# Design review: a nanobody against a gammaproteobacterial AAA+ ATPase

The starting design is a nanobody (VHH) modelled against an AAA+ superfamily ATPase from Gammaproteobacteria, possibly a single domain of it. Every structure here, and every gain, loss or tie, is computed rather than measured.

Target: MPLVIEQDDRLWGVEVKKVASVQSKDGRGLARLAEQAGPSWQGGILLYTGTNTLRLEDIPSAFAVPMDQLWNKDIR

Starting design: QVQLQESGGGLVQAGGSLRLSCAASGRTFRILAQGWFRQAPGKEREFVAAIFWDEASTYDADSVKGRFAISRDNAKNTVYLQMNSLKPEDTAVYYCAALIAVVAGGGLRIESYWGQGTQVTVSS

Co-folded model of the target and the binder:
Amino acid sequence: MPLVIEQDDRLWGVEVKKVASVQSKDGRGLARLAEQAGPSWQGGILLYTGTNTLRLEDIPSAFAVPMDQLWNKDIR
Amino acid sequence: QVQLQESGGGLVQAGGSLRLSCAASGRTFRILAQGWFRQAPGKEREFVAAIFWDEASTYDADSVKGRFAISRDNAKNTVYLQMNSLKPEDTAVYYCAALIAVVAGGGLRIESYWGQGTQVTVSS
């Protein structure tokens, strides 16, 4: 299940999957959350173990983001 | 804001065991993943092990597979690295890290936070 972040009437989702390539099934939790949130939905992130940031086309304002890039941005 | 504090490092003989701890404080409900990295003198920092928010998903580097195990105690907001069958090549500074969800400027970001490190020295 995604981590839900609410601020005022705005809602974001974050989900983590141990996959190197994103398939449509990997975004189901975020898709369900976006549907349930309706107008409150602001966007989502799927953290995964691949290499490229990708748009999740079936989910408004949602992206798959490489976890390794986030660890490595902390320069040391 | 999350603060991470490692403990449990020290000197141990080859074949021995140590358990590292990483206590988290602050906005810990935004943690998405936590992990351990290590850096030996003159070498680049390398990934050791990580545990995901859902607690069911862990992964570790091939070099430590079967010897190290990462776990989490939700009640204490603490992540552990159990290190068994230690070898001299495991000698390094071990760092705890966390990936944190941050909402700023109307957008969602994922940021990393790091502890100061704890020294592990394995003698032969």
């Amino acid at each position: 299940m995604p981590l839900v972040i609410e601020q005022d009437d705005r809602l974001w989702g974050v989900e983590v999957k141990k996959v190197a390539s994103v398939q449509s099934k990997d975004g189901r939790g975020l898709a369900r959350l976006a549907e349930q949130a309706g107008p409150s939905w602001q966007g989502g992130i799927l953290l995964y173990t691949g290499t490229n940031t990708l748009r999740l086309e079936d989910i408004p304002s949602a992206f798959a983001v490489p976890m390794d890039q986030l660890w490595n941005k902390d320069i040391r | 804001q999350v603060q991470l504090q490692e403990s449990g490092g020290g000197l141990v003989q080859a074949g021995g065991s140590l358990r590292l701890s990483c206590a988290a404080s602050g906005r810990t409900f935004r943690i998405l993943a936590q992990g351990w990295f290590r850096q030996a003198p003159g070498k680049e920092r390398e990934f050791v092990a990580a545990i995901f928010w859902d607690e069911a998903s862990t992964y570790d580097a091939d070099s430590v597979k079967g010897r190290f195990a990462i776990s989490r105690d939700n009640a204490k907001n603490t992540v552990y690295l159990q290190m068994n069958s230690l070898k001299p090549e495991d000698t390094a500074v071990y760092y705890c890290a966390a990936l944190i969800a941050v909402v700023a400027g109307g957008g969602l970001r994922i940021e990393s936070y790091w502890g100061q490190g704890t020294q592990v020295t394995v003698s032969s």

Numbering is sequential along each chain, not by an antibody scheme. The binder's L32, L108 and I110 cover a hydrophobic strand surface formed by target L3, W12, V14, I45 and L47. Binder A33, F37, A97 and L99 gather around the target's helical W71, while F52, T58 and Y59 in CDR2 meet target loop residue K18.

## 1. Q34R+G107A+L108R

The Q34R+G107A+L108R mutant is predicted to bind far more weakly than the starting design. Binder L108 originally rests on target W12, V14 and I45, whereas Q34 and G107 only graze the target. A charge in that hydrophobic patch is a plausible cause, but the mutant cannot be placed reliably, so its contacts are unknown.

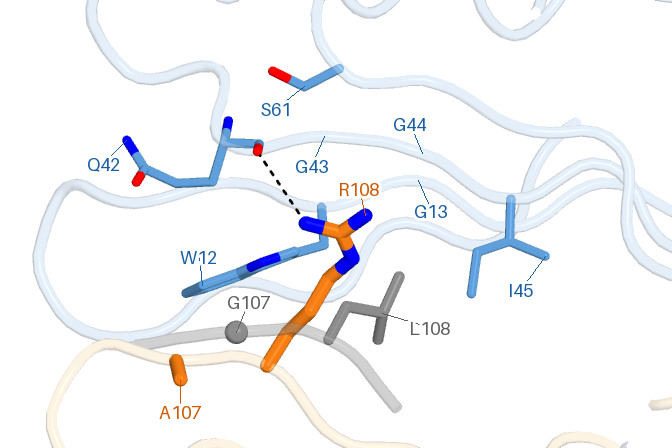
L108R and G107A near target W12, G13 and I45, with old side chains gray, new ones orange and target residues blue. Only one of the repeated predictions is pictured each time, with dashes for its possible hydrogen bonds; the text follows the consensus of the predictions, so the two can differ.

## 2. A101G+G106S

A101G+G106S is a predicted loss for binding. Without its methyl group, binder position 101 stops brushing target V14, while S106 stays as marginal as the glycine was. Binder G105 gains a backbone hydrogen bond to target R10, and L108 reaches target I5, so the contacts do not readily explain the loss.

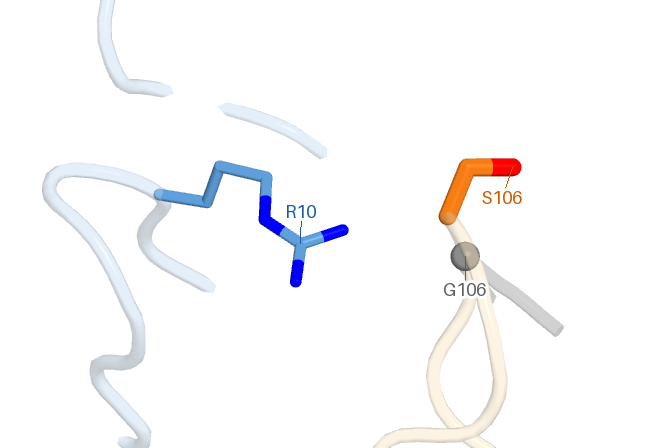
G106S beside target R10.

## 3. F29L+T58Q

The F29L+T58Q mutant brings no computed gain or loss, and is not kept. Binder position 29 gives up only a faint contact with target L3. Position 58 holds target K18 through a backbone hydrogen bond, which survives the new side chain and may explain the tolerance.

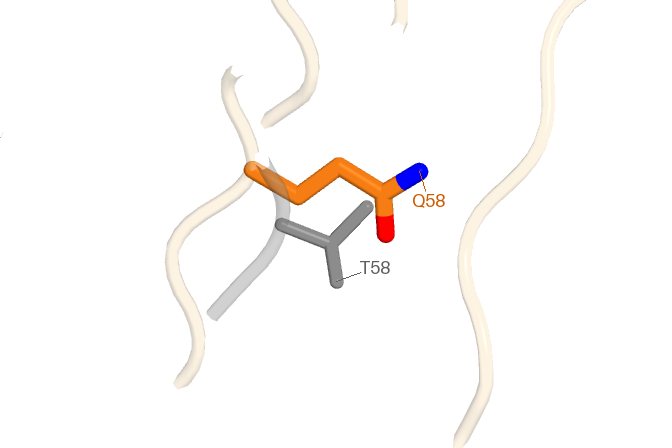
T58Q, with no target residue near enough to draw.

## 4. G35S+A101F+L108I

The G35S+A101F+L108I mutant is modelled as a weaker binder than the best design so far, still the starting one. Binder F101 settles onto target I5 and V14, but I108 retains only target W12, and S35 makes no lasting contact. Binder I110 also loses target I45 and L70. The added aromatic contact apparently cannot offset the thinner packing nearby.

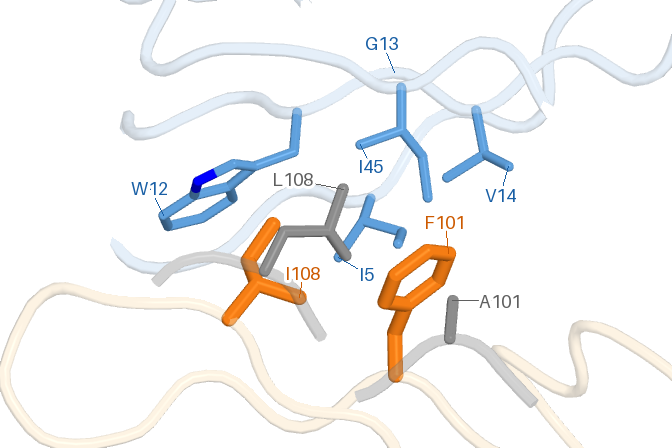
L108I and A101F with target I5, W12, V14 and I45.

## 5. F52P+Y59L+L108R

F52P+Y59L+L108R is a large loss for predicted binding. No dependable bound arrangement emerges. Arginine again replaces the leucine on the hydrophobic strands, while the other changes remove the binder's aromatic rings from target K18. Proline could also distort CDR2, so the blame cannot be assigned to one change.

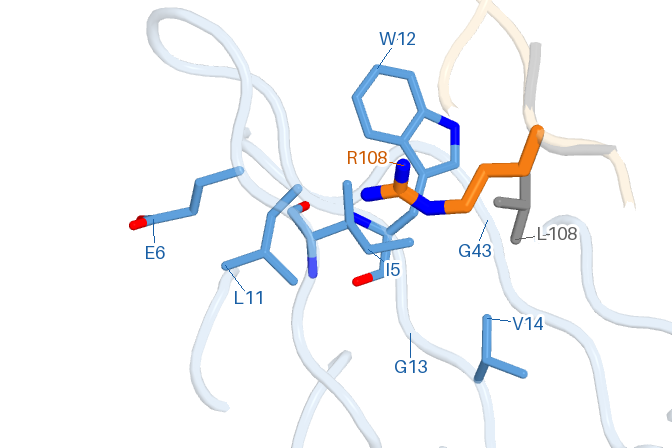
L108R laid onto the earlier design's pose, near target I5, W12 and V14.

## 6. L32V+L108Y+S112E

The L32V+L108Y+S112E mutant is one to drop, as it is expected to bind far worse. Its placement is uncertain, leaving only the old contacts as a guide. Valine may fall short of target L3, V14 and L47, and tyrosine may not fit where binder L108 sat. Glutamate at 112 could also repel target D74.

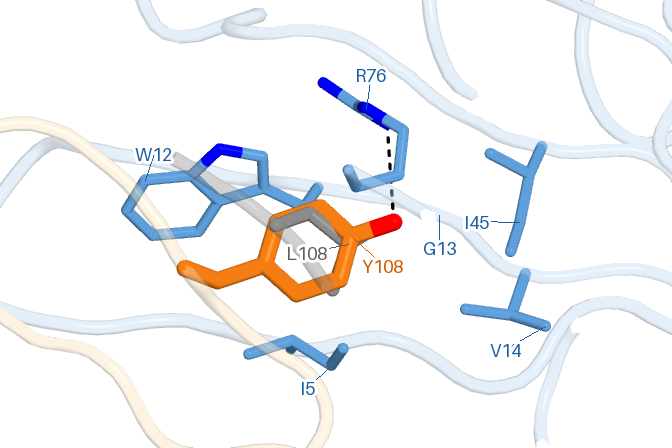
L108Y with target W12, V14 and I45.

## 7. Y59N+A97L

The Y59N+A97L mutant is predicted to bind more weakly than the best design so far. Binder position 59 leaves target K18 and only skims W71. Binder L97 keeps the alanine's contact with that tryptophan, and binder F47 and F52 join it. Losing the tyrosine ring against the lysine may outweigh these additions, though crowding by L97 is also possible.

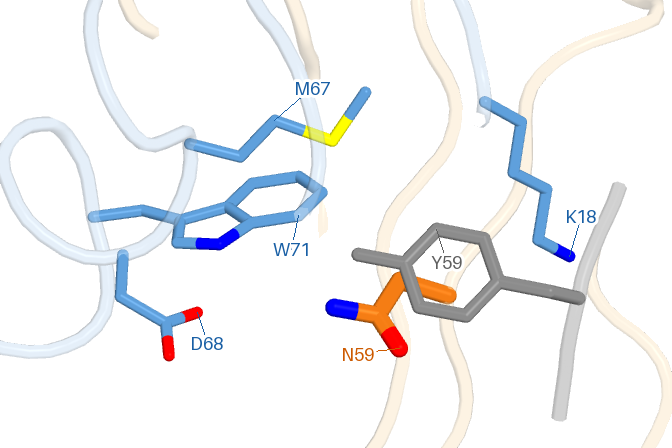
Y59N with target K18, M67, D68 and W71.

## 8. L32K+F52R+Y59F

L32K+F52R+Y59F is a heavy loss for computed binding. The mutant has no trustworthy docked position. Lysine replaces a leucine lying on target L3, V14 and L47, and arginine replaces a ring beside target K18. Charge burial and repulsion are likelier causes than the loss of the tyrosine hydroxyl, although none is tested alone.

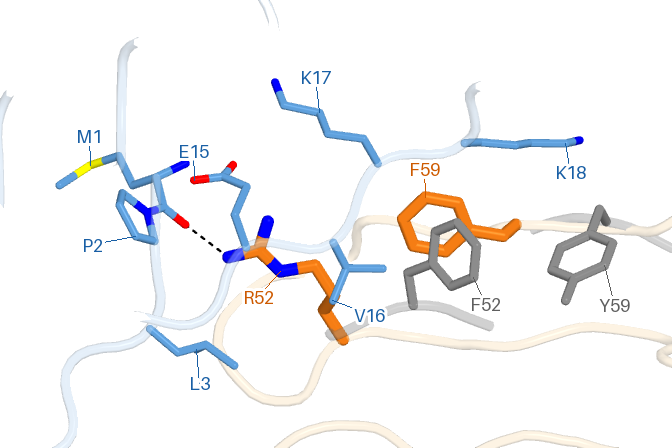
F52R and Y59F near target E15, V16, K17 and K18.

## 9. F52M+Y59S+I110L

The F52M+Y59S+I110L mutant is discarded, with much worse predicted binding. Binder M52 keeps target V16 but not K18 or M67, and S59 disengages. Binder L110 holds target I45 while losing V14, L47 and L70. Leucine and isoleucine are the same size, so branching may matter here, though the CDR2 changes confound the comparison.

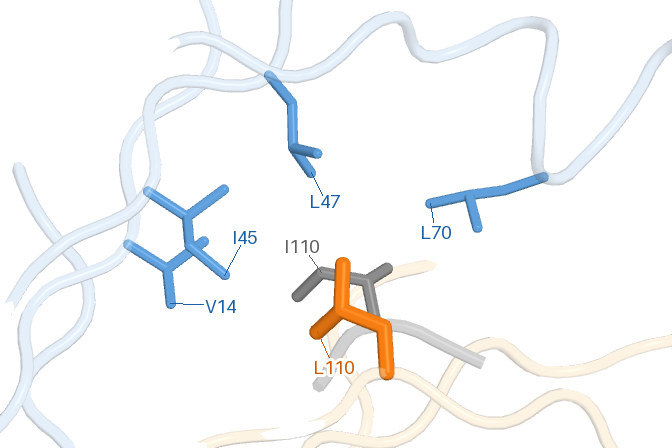
I110L with target V14, I45, L47 and L70.

## 10. F52S+D54N

The F52S+D54N mutant is a stronger predicted binder than the best design so far, and both changes carry forward. Binder S52 retains only target V16, but N54 forms a hydrogen bond to the backbone of target M1, where aspartate had no stable contact. That bond or the removal of a charge may help. The ring at 52 evidently is not essential in this pairing.

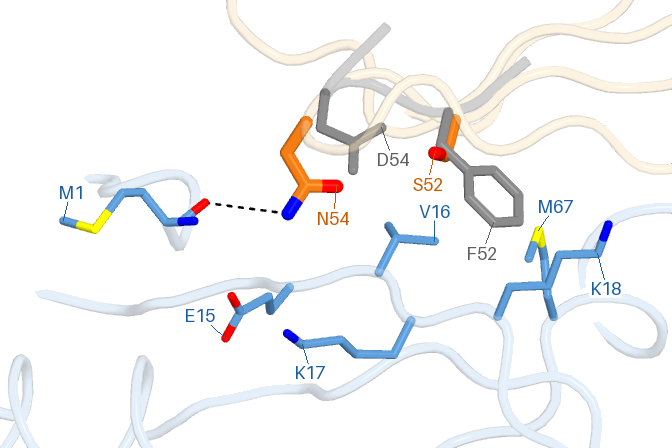
F52S and D54N with target M1, V16, K18 and M67.

## 11. G35Y+T58E+R109K

G35Y+T58E+R109K is a large predicted loss for binding. Binder Y35 lies against target W71 and hydrogen-bonds to the M67 backbone, but the nanobody shifts. Binder L32, A33 and L99 lose target L3, W71 and M67, respectively. Since E58 keeps its backbone bond and K109 stays off the target, the tyrosine's bulk is the leading suspect.

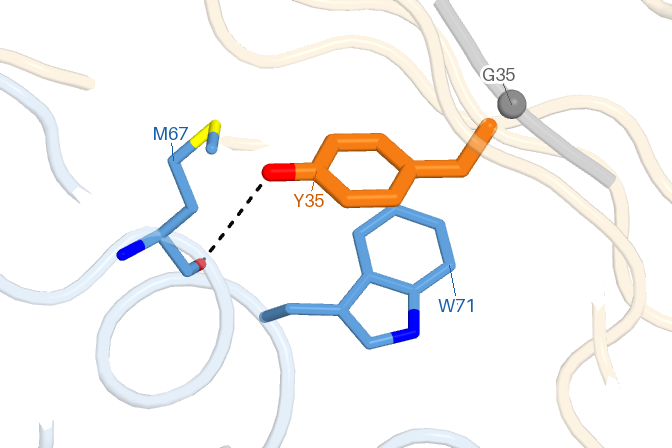
G35Y beside target M67 and W71.

## 12. A33I+S57D+I100V

The A33I+S57D+I100V mutant is a keeper, modelled to bind better, and becomes the best design so far. Binder I33 spans target M67 and W71, where alanine reached only the tryptophan. Binder D57 stays against target K18 and offers it an opposite charge. Either could contribute, despite binder S52 losing target V16. Position 100 has no persistent contact before or after.

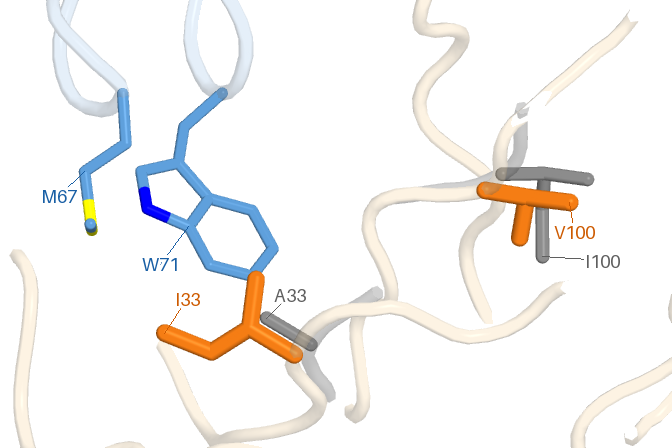
A33I and I100V with target M67 and W71.

## 13. L32W+G35D+L99R

The L32W+G35D+L99R mutant is computed to bind far more weakly than the best design so far. Binder W32 adds target V16, and D35 hydrogen-bonds to target W71. However, R99 only grazes the helical patch that leucine covered, and binder I33 loses target M67 and W71. The new charges probably disrupt this hydrophobic cluster, and the bulkier W32 may add strain.

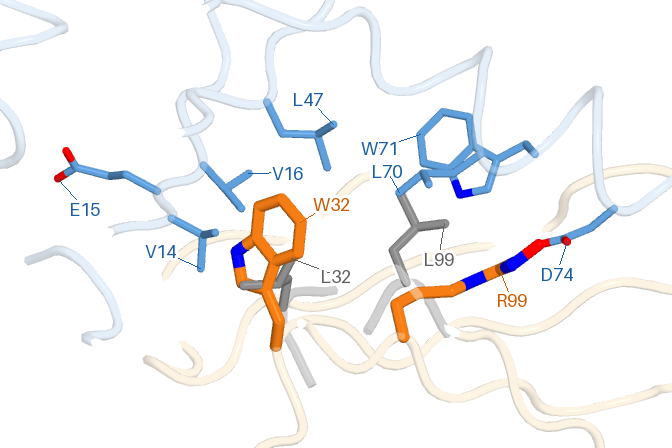
L32W and L99R with target V14, V16, L47, L70 and W71.

## 14. F29S+Q34V+V103I

F29S+Q34V+V103I is a gain for predicted binding and carries forward. Locally, little differs: binder I103 keeps target I5 and W12, S29 still skims target L3, and V34 now brushes target W71. Elsewhere, binder R45 meets target I75 and S52 regains target V16, although binder E55 approaches the like-charged target E15. The overall fit may improve, but the contacts single out no one change.

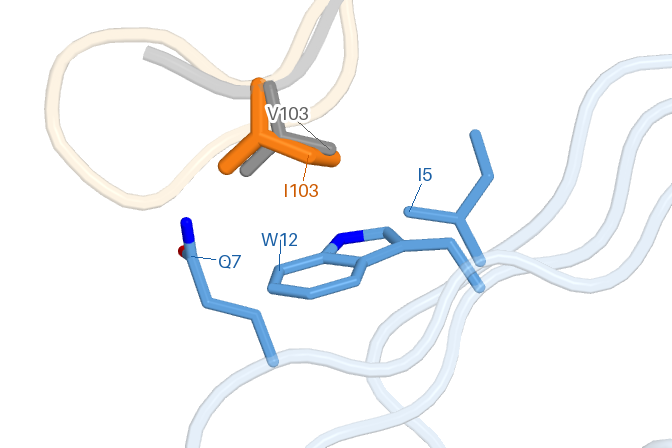
V103I with target I5, Q7 and W12.

## 15. R30S+I110Y

The R30S+I110Y mutant is dropped, since it is expected to bind far worse. Binder S30 loses the arginine's contact with target I5. Binder Y110 still meets target I45 and L70, but neighbouring L108 comes off target V14 and I45. The larger ring may displace CDR3, and new contacts with target I5, Q7 and R10 do not compensate.

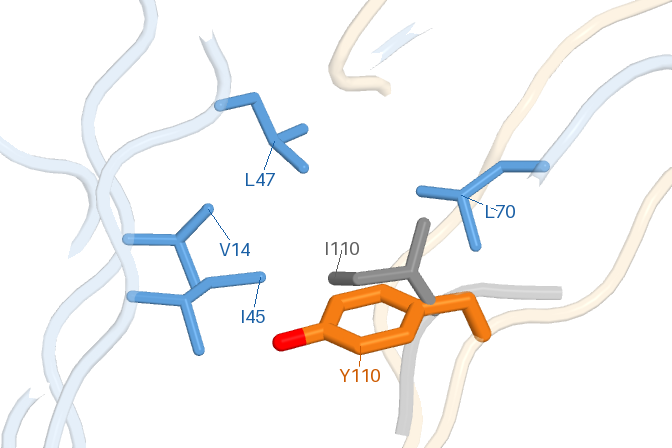
I110Y among target V14, I45, L47 and L70.

## 16. R30V+L99M+G106I

The R30V+L99M+G106I mutant is predicted to be a much weaker binder than the best design so far. Binder V30 hardly reaches target I5, while M99 preserves contact with target L70 and W71, and I106 remains peripheral. Binder S52 also loses target V16. Shortening R30 again accompanies a loss, but these modest differences do not fully explain its size.

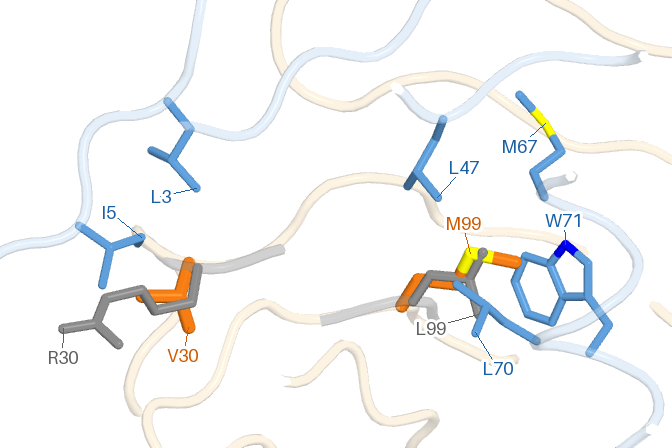
L99M and R30V with target L3, I5, L70 and W71.

## The best design and what the target favors

The best design overall is mutant 14, which carries F29S+A33I+Q34V+F52S+D54N+S57D+I100V+V103I and is predicted to bind far better than the start, with a confidently modelled interface.

Final design: QVQLQESGGGLVQAGGSLRLSCAASGRTSRILIVGWFRQAPGKEREFVAAISWNEADTYDADSVKGRFAISRDNAKNTVYLQMNSLKPEDTAVYYCAALVAVIAGGGLRIESYWGQGTQVTVSS

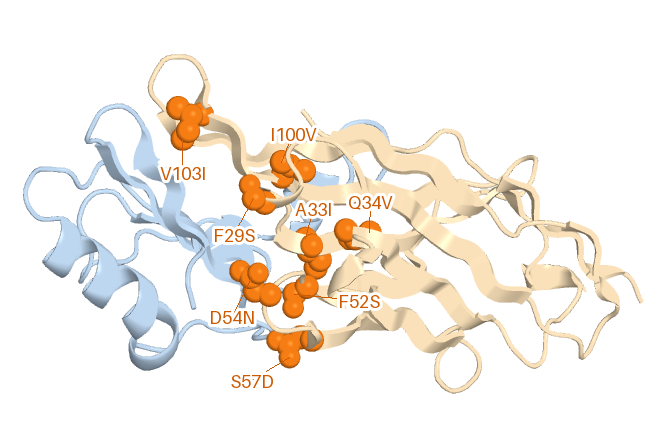
The final complex, with the target pale blue, the binder pale orange and side chains that differ from the start as orange spheres.

The predictions favor medium-sized aliphatic side chains on the target's hydrophobic surfaces. Binder L32, I103, L108 and I110 cover the strands, while I33 and L99, supported by F37 and A97, surround target W71. The long side chain of binder R30, against target I5, also appears worth keeping.

CDR2 accommodates more polar chemistry. The favored arrangement has a small S52 on target V16, with D57, the Y59 ring and a backbone hydrogen bond from position 58 at target K18. In the final model, binder E55 rather than N54 bonds to the backbone of target M1.

The predictions argue against charges at binder positions 32, 99 and 108, reshaping L108 or I110, replacing G35, and shortening R30 or Y59. These remain inferences, because every mutant combines changes. Above all, they favor preserving the existing hydrophobic packing over adding contacts that displace it.